Q: A proline sits where a loop turns into a helix, with a methionine and a glutamate just before it and arginines just after. The protein is Cas2, a CRISPR-associated endoribonuclease from Paenibacillaceae, and the binder is an antibody Fv.

The target: MPGRRYYLVCYDIMEPRRWRQCYKLLHGYGERIQYSIFKCRLTEKQLAELRWKLVKVLNRDEDRLLITPIHPDDLSRIFLLNMPDITEDSQDSFVLV

The starting antibody: VH: QVQLQESGPGLVKPSETLSLTCSISGVSDDIPFFSWIRQSPGKGLEWIGYILRNGHANYNPSLKSRLTISVDTSKNQFSLKITSVTAADTAVYYCASEEMTGVTELVYWGQGTPVTVSS VL: EIVLTQSPATLSVSPGGRASLSCRASQSVDDDFSWYQQKPGQAPRLVIYGASSRATDISPRFSGSRSGTDFNLTISRMQSGDFAVYFCQQDYSYPYTFGQGTKLEIK

This is the structural model for those sequences.
């Protein structure tokens, strides 16, 4: 799909209310693959929108957020143990209604 | 499927330390926070504090100076310590946890364990 | 500290009737508000979260609502299992607080 890349969104949130808000936000943009890690496939505009929304919810003094792109050339280098294969598009790579 | 069970002494002498453990079975990766709550006739339900899997904890300010909550993820347990207890700490103590999915919130409570502070 | 004031302290309702319980917050808590049911000798059970969403396996007879800082729990067609003590709770800001409870008893 043109202009879309994979991102890992990793977070650590110290307050239950903000955790619920961030979880609901991220569930709208991607797929949870672990406790505090989402895999998202986003355009640059969607990434900017997601980042902006997350920053509005987070407490800058105690919460943590990491968003990193995954370069296509590095997908085959990812080591997975007891995890869904995040290196390939799933059969459900299209957005479910 | 997540189940929590409190354990510890039911009787504690004044000025000593109340120490409780919550054992968790059926733990889900969707449970970020583990909490202690107590219930007494005088104060009703009172939130004590919570802890995350990484050990970050927040406490009720009224108890903070006497309070420690800790977690042992290798044993699927978290614990509560309250030092210098008085009769005001007599209550039924509950552990609780919250599982969040993209659809609904689930809250799991232990059965509660009564603790009496008495000579 | 956010104070939650429940009323009435006790409410008597005939089986099959309708109960309405109130809880007022001392300041805005948005929708970070829950209702719990507690029967004798049991832990509290979540009934409503997010001010108006029913928890898992809770009958549609239970309905929660908010108007500003005033929150209500309505129970239609009261059944024997609905007679219990009900607590409201806010989880908007620390410390999290509960109301003192409303005892819902058979008339």

What kind of evidence is there?

A: Every structure and effect here is a computed prediction, and no binding has been measured. Numbering is sequential along each chain. Antibody residues are marked heavy or light, and unmarked ones belong to the target. Each candidate is compared with the parent sequence, the best design up to that point.

Q: Does light Y96→Q weaken or strengthen the grip on the target?

A: It weakens the predicted grip. Light Y96, in CDR-L3, hydrogen-bonds to E15 and rests against P16. With glutamine, no reliable binding pose emerges. Glutamine can form hydrogen bonds but has no ring to lay against proline, which may be the loss that matters.

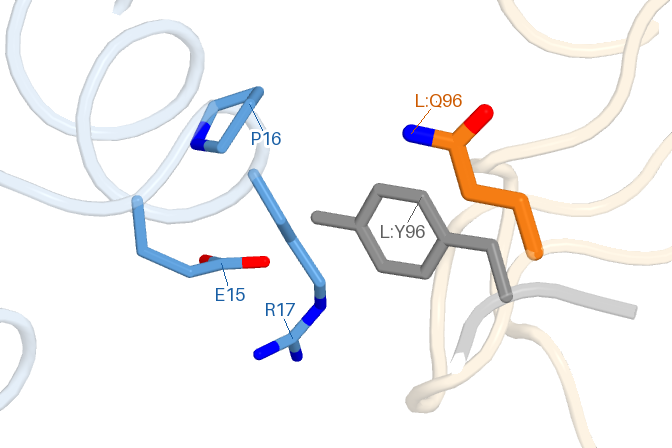
Light Y96→Q beside E15, P16 and R17, with the old side chain gray, the new one orange and target residues blue. Each close-up shows one of several predicted models, with close polar atoms joined by dashes; the text goes by what most predictions agree on, which may be fewer bonds.

Q: Should heavy H56→F + E98→L be considered a gain-of-binding variant?

A: Yes, it is predicted to gain binding, and it becomes the parent sequence. Heavy F56 in CDR-H2 lies against M14 as histidine did, and heavy L98 in CDR-H3 only grazes R20, as glutamate did. Heavy M100 also reaches K24. Phenylalanine may be a better nonpolar partner for methionine, but neither edit can be credited alone.

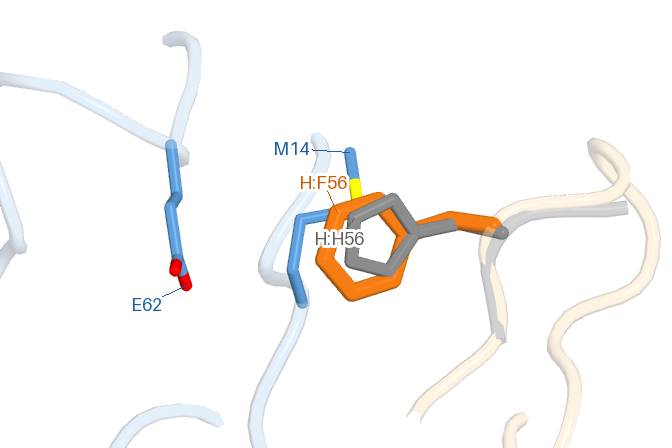
Heavy H56→F with M14 and E62.

Q: Should I expect heavy D29→N to leave binding intact, or change it?

A: Expect it to stay intact, so the parent sequence is unchanged. Either residue at this CDR-H1 position only brushes Y35, and the charge seems to contribute little.

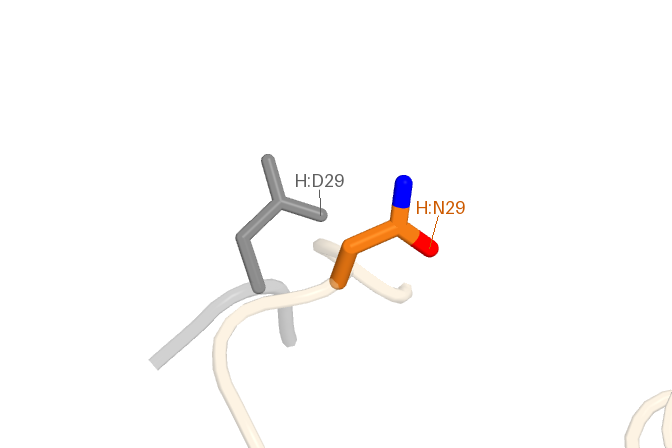
Heavy D29→N, with no target residue near enough to be drawn.

Q: Does heavy F33→V + N54→Q tighten or loosen the hold?

A: It loosens the modelled hold. Heavy F33 in CDR-H1 spans M14, E15, P16 and W19, whereas valine reaches only P16. Light Y92 loses its backbone hydrogen bond to R17, and light Y96 comes off P16. There are gains: heavy Q54 in CDR-H2 hydrogen-bonds to D12, which asparagine hardly touched, heavy R53 meets Y35, and heavy E105 pairs with K24. They probably cannot make up for the missing ring, though the edits are not separated.

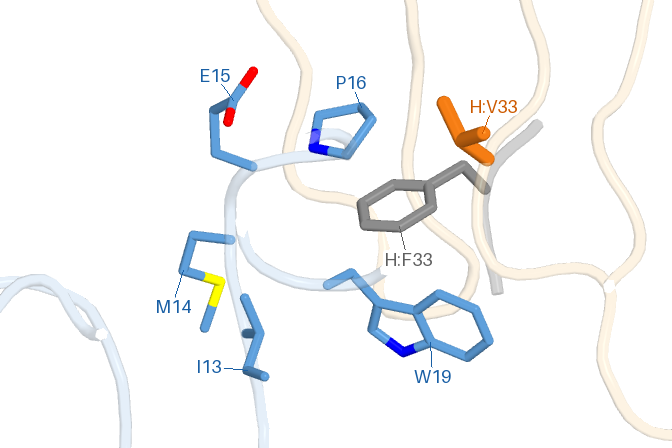
Heavy F33→V among M14, E15, P16 and W19.

Q: Does heavy F33→P + light Y96→S count as a gain in binding?

A: No, the predicted loss is large. Both original rings press on P16, and with two small residues in their place the antibody has no dependable pose. Stripping the cover from that proline is a plausible cause, and the new proline may also distort CDR-H1.

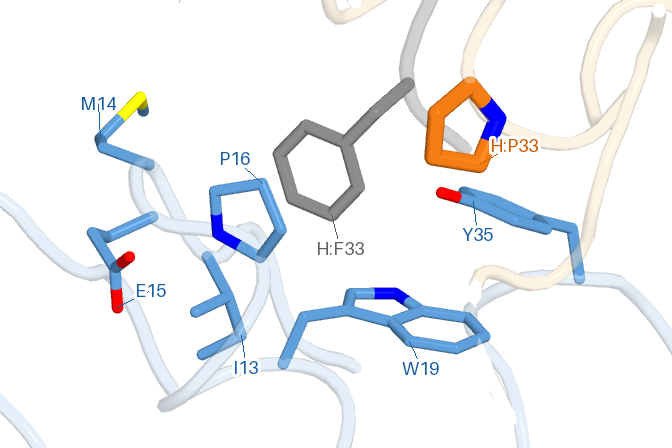
Heavy F33→P near M14, E15, P16 and W19.

Q: Is binding preserved or altered by heavy Y50→F + L52→I?

A: It is altered for the worse in the prediction. In CDR-H2, heavy Y50 hydrogen-bonds to the backbone of M14 and lies against M14 and P16. Phenylalanine keeps only the P16 contact, while heavy I52 meets M14 as leucine did. Light Y92 also loses its hydrogen bond to R17, and light Y96 its contact with P16. The missing hydroxyl is the likelier culprit, although isoleucine's branching could contribute.

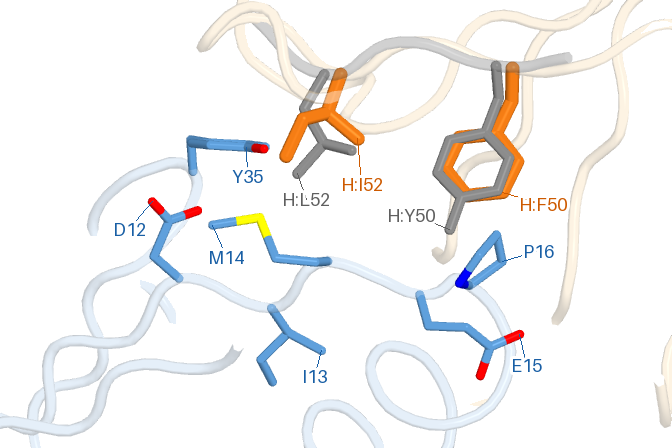
Heavy Y50→F + L52→I beside M14, E15 and P16.

Q: Is the grip stronger or weaker with heavy F33→N + F56→V?

A: Much weaker, as computed. The rings covering the stretch from M14 to P16, along with W19, give way to a small polar residue and a short branched one. No convincing pose remains, presumably because too much nonpolar surface is gone.

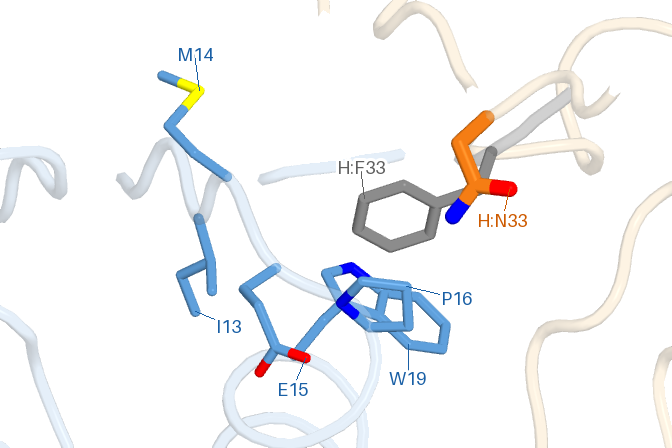
Heavy F33→N laid onto the parent sequence's pose, with M14, E15, P16 and W19.

Q: Is heavy I31→V a gain-of-binding edit?

A: Yes, binding is predicted to improve, and the edit enters the parent sequence. Isoleucine in CDR-H1 scarcely reaches Y35, while the shorter valine sits against it. Heavy L98 now meets P16, although heavy P32 and heavy F33 leave W19 and heavy M100 leaves Y23. Removing one carbon apparently lets the loops settle differently.

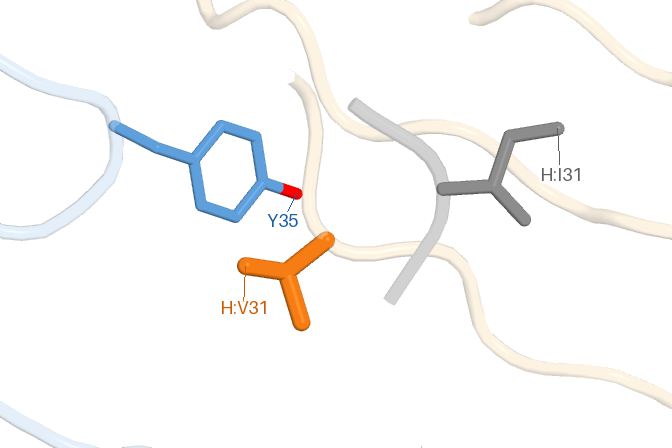
Heavy I31→V beside Y35, with the old binder laid onto the new pose.

Q: Should I expect heavy N58→L to change binding?

A: No, expected binding is about the same, and the edit is not kept. Asparagine at this edge of CDR-H2 only skims M14, and leucine finds no lasting partner. A nonpolar side chain seems to add nothing when it has nothing to lean on.

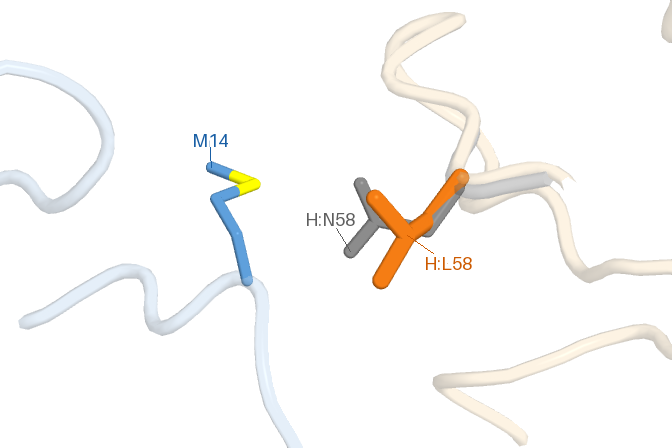
Heavy N58→L near M14.

Q: Does heavy V31→T + N58→E strengthen or weaken the grip?

A: It weakens it in the model. Threonine has valine's shape but is more polar, and it loses the contact with Y35. Heavy E58 puts a negative charge near the negative E62. Either could explain the decline, which comes despite a hydrogen bond regained between light Y96 and E15.

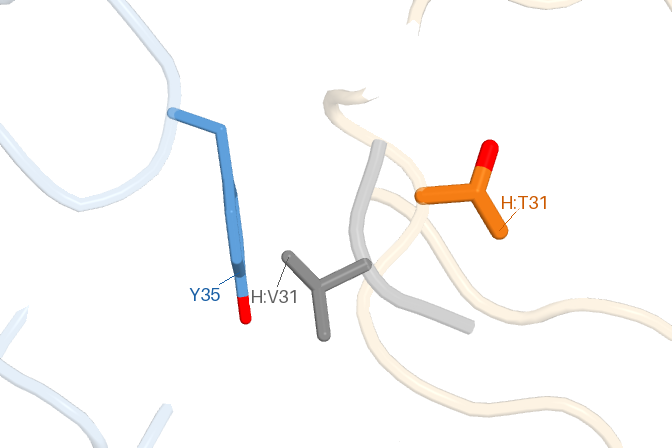
Heavy V31→T beside Y35.

Q: Would heavy V31→D + F33→M qualify as gaining binding?

A: No, it is predicted to lose a great deal, and no trustworthy pose is found. Aspartate puts a charge where valine lay against Y35, and flexible methionine replaces the rigid ring over M14, E15 and P16. Both plausibly disrupt close nonpolar packing.

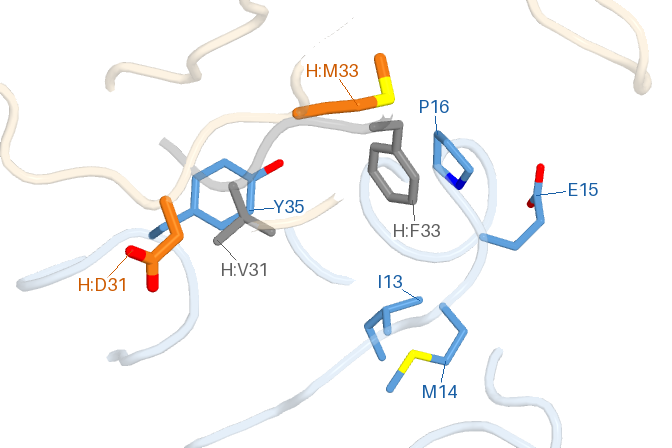
Heavy V31→D + F33→M with M14, E15, P16 and Y35.

Q: Does light Y94→T + Y96→F leave binding as it is, or shift it?

A: It shifts predicted binding for the better, and both edits are carried forward. In the parent sequence these CDR-L3 tyrosines make only glancing contact, light Y94 with E15 and light Y96 with E15 and P16. Light T94 stays marginal, but light F96 settles onto P16. Together with the glutamine result, this suggests that the ring at light 96 matters more than the hydroxyl, though threonine may share the credit.

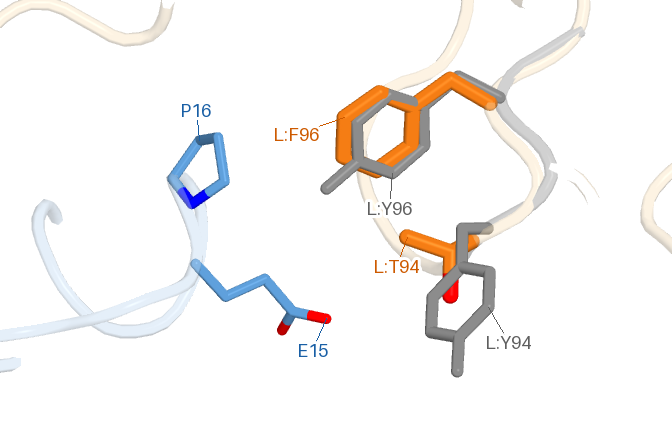
Light Y94→T + Y96→F beside E15 and P16.

Q: Does the hold firm up or slacken with heavy T101→V + light Y92→D?

A: It is predicted to slacken. Heavy T101 in CDR-H3 lightly touches W19, Y23 and R32, while valine has no stable contact. Light D92 in CDR-L3 keeps tyrosine's packing and backbone hydrogen bond with R17 and adds a salt bridge to it. Heavy P32 gains Y35 and heavy F33 regains W19. These mostly favorable contacts do not explain the decline.

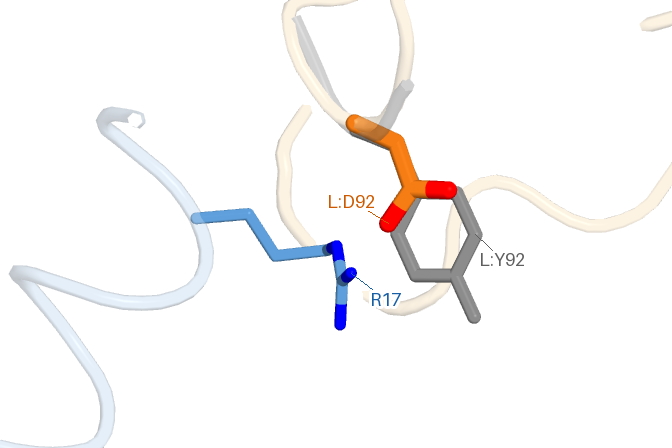
Light Y92→D beside R17.

Q: Should heavy D30→G + M100→L be classed as a gain-of-binding variant?

A: Yes, it gains computed binding and becomes the parent sequence. Glycine in CDR-H1 gives up a salt bridge with R32 and merely brushes Y35, so that bridge appears dispensable. Heavy L100 in CDR-H3 covers P16, W19 and R20 along the helix, as methionine did. Glycine may free its loop, or the less flexible leucine may fit more snugly, but the contacts do not settle it.

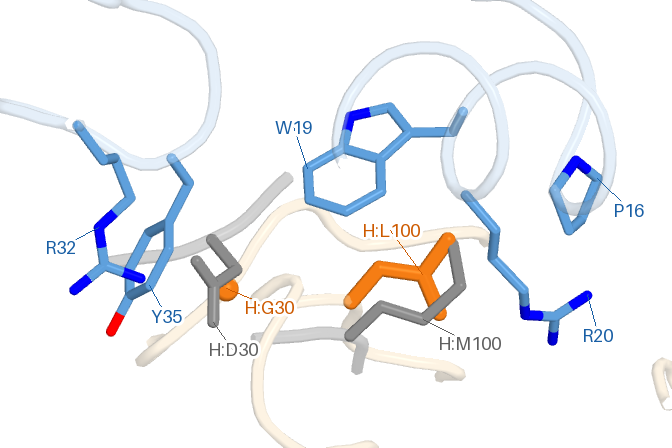
Heavy D30→G + M100→L with P16, W19, R20, R32 and Y35.

Q: Should I expect binding to stay the same with heavy F33→K + Y50→I?

A: No, expect it to be far worse, with no credible pose. Heavy F33 lies against E15 and P16, and heavy Y50 contacts P16 and hydrogen-bonds to the M14 backbone. Lysine could in principle pair with E15, but the candidate loses both rings and the hydroxyl, which probably outweighs any such attraction.

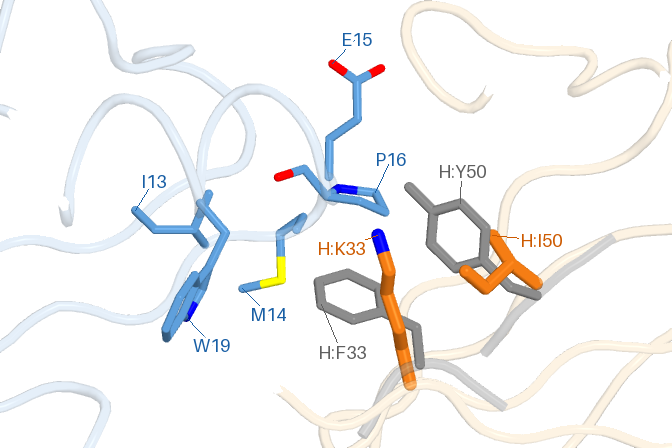
Heavy F33→K + Y50→I laid onto the parent sequence's pose, with M14, E15, P16 and W19.

Q: Does heavy L100→M + T101→I weaken the grip or strengthen it?

A: The modelled grip weakens. Methionine keeps W19 and R20 but misses P16, and isoleucine loses the contact that heavy T101 now makes with Y35. Heavy D29 also loses a backbone hydrogen bond to Y35, and heavy V31 leaves W19. Both nonpolar replacements for heavy T101 lose contact, hinting that its hydroxyl helps position the loop, but neither is tested alone.

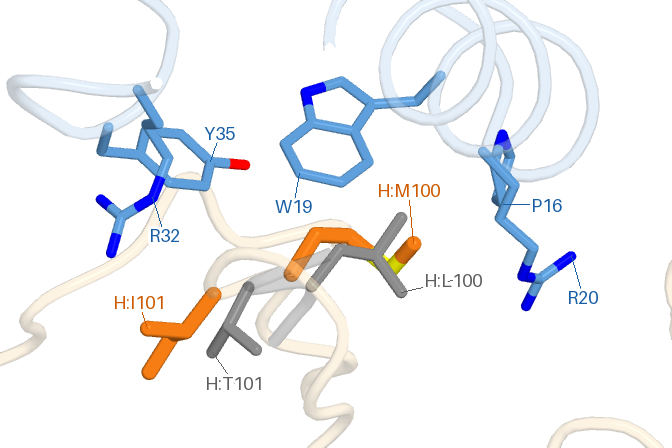
Heavy L100→M + T101→I with P16, W19, R20 and Y35.

Q: Is heavy Y50→P + L100→I a variant that gains binding?

A: No, predicted binding drops sharply, and the pose becomes unreliable. Proline cannot supply tyrosine's hydrogen bond to M14 or its ring against P16, and it may strain the antibody's backbone. Isoleucine branches closer to the backbone than leucine and may fit P16, W19 and R20 less well.

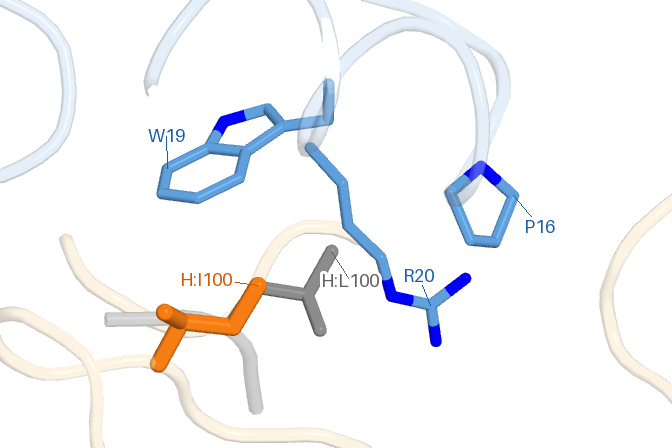
Heavy L100→I laid onto the parent sequence's pose, with P16, W19 and R20.

Q: Which design is best overall?

A: The one carrying heavy D30→G + I31→V + H56→F + E98→L + M100→L and light Y94→T + Y96→F. Its predicted binding is far better than the starting antibody's, and its interface is modelled with confidence.

Its sequence: VH: QVQLQESGPGLVKPSETLSLTCSISGVSDGVPFFSWIRQSPGKGLEWIGYILRNGFANYNPSLKSRLTISVDTSKNQFSLKITSVTAADTAVYYCASLELTGVTELVYWGQGTPVTVSS VL: EIVLTQSPATLSVSPGGRASLSCRASQSVDDDFSWYQQKPGQAPRLVIYGASSRATDISPRFSGSRSGTDFNLTISRMQSGDFAVYFCQQDYSTPFTFGQGTKLEIK

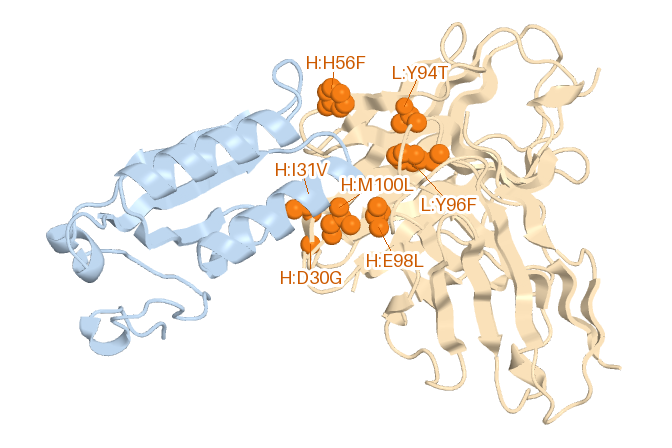
The final complex, with the target pale blue, the binder pale orange and side chains that differ from the start as orange spheres.

Q: What does this target want from a binder?

A: The predictions favor a nonpolar enclosure around P16, built from aromatic rings at heavy 33, heavy 50 and light 96 and leucines at heavy 98 and heavy 100. Heavy 50 appears to need tyrosine, whose hydroxyl reaches the M14 backbone, whereas phenylalanine serves at light 96. Heavy L52 and heavy F56 cover M14, and the small, nonpolar heavy V31 fits against W19 and Y35, with heavy T101 also on Y35.

Polar contacts surround this core. Heavy E105, light D32 and light D91 pair with R20, heavy N54 hydrogen-bonds to D12, and light Y92 holds R17. The acids around R20 are never varied, so their importance is inferred from the structure alone.

The predictions argue against removing the rings around P16, making heavy 31 polar, or placing an acid at heavy 58 near E62, although most of that evidence comes from paired edits. They favor close fit over extra polar contacts, since candidates that add a salt bridge or hydrogen bond can still fare worse.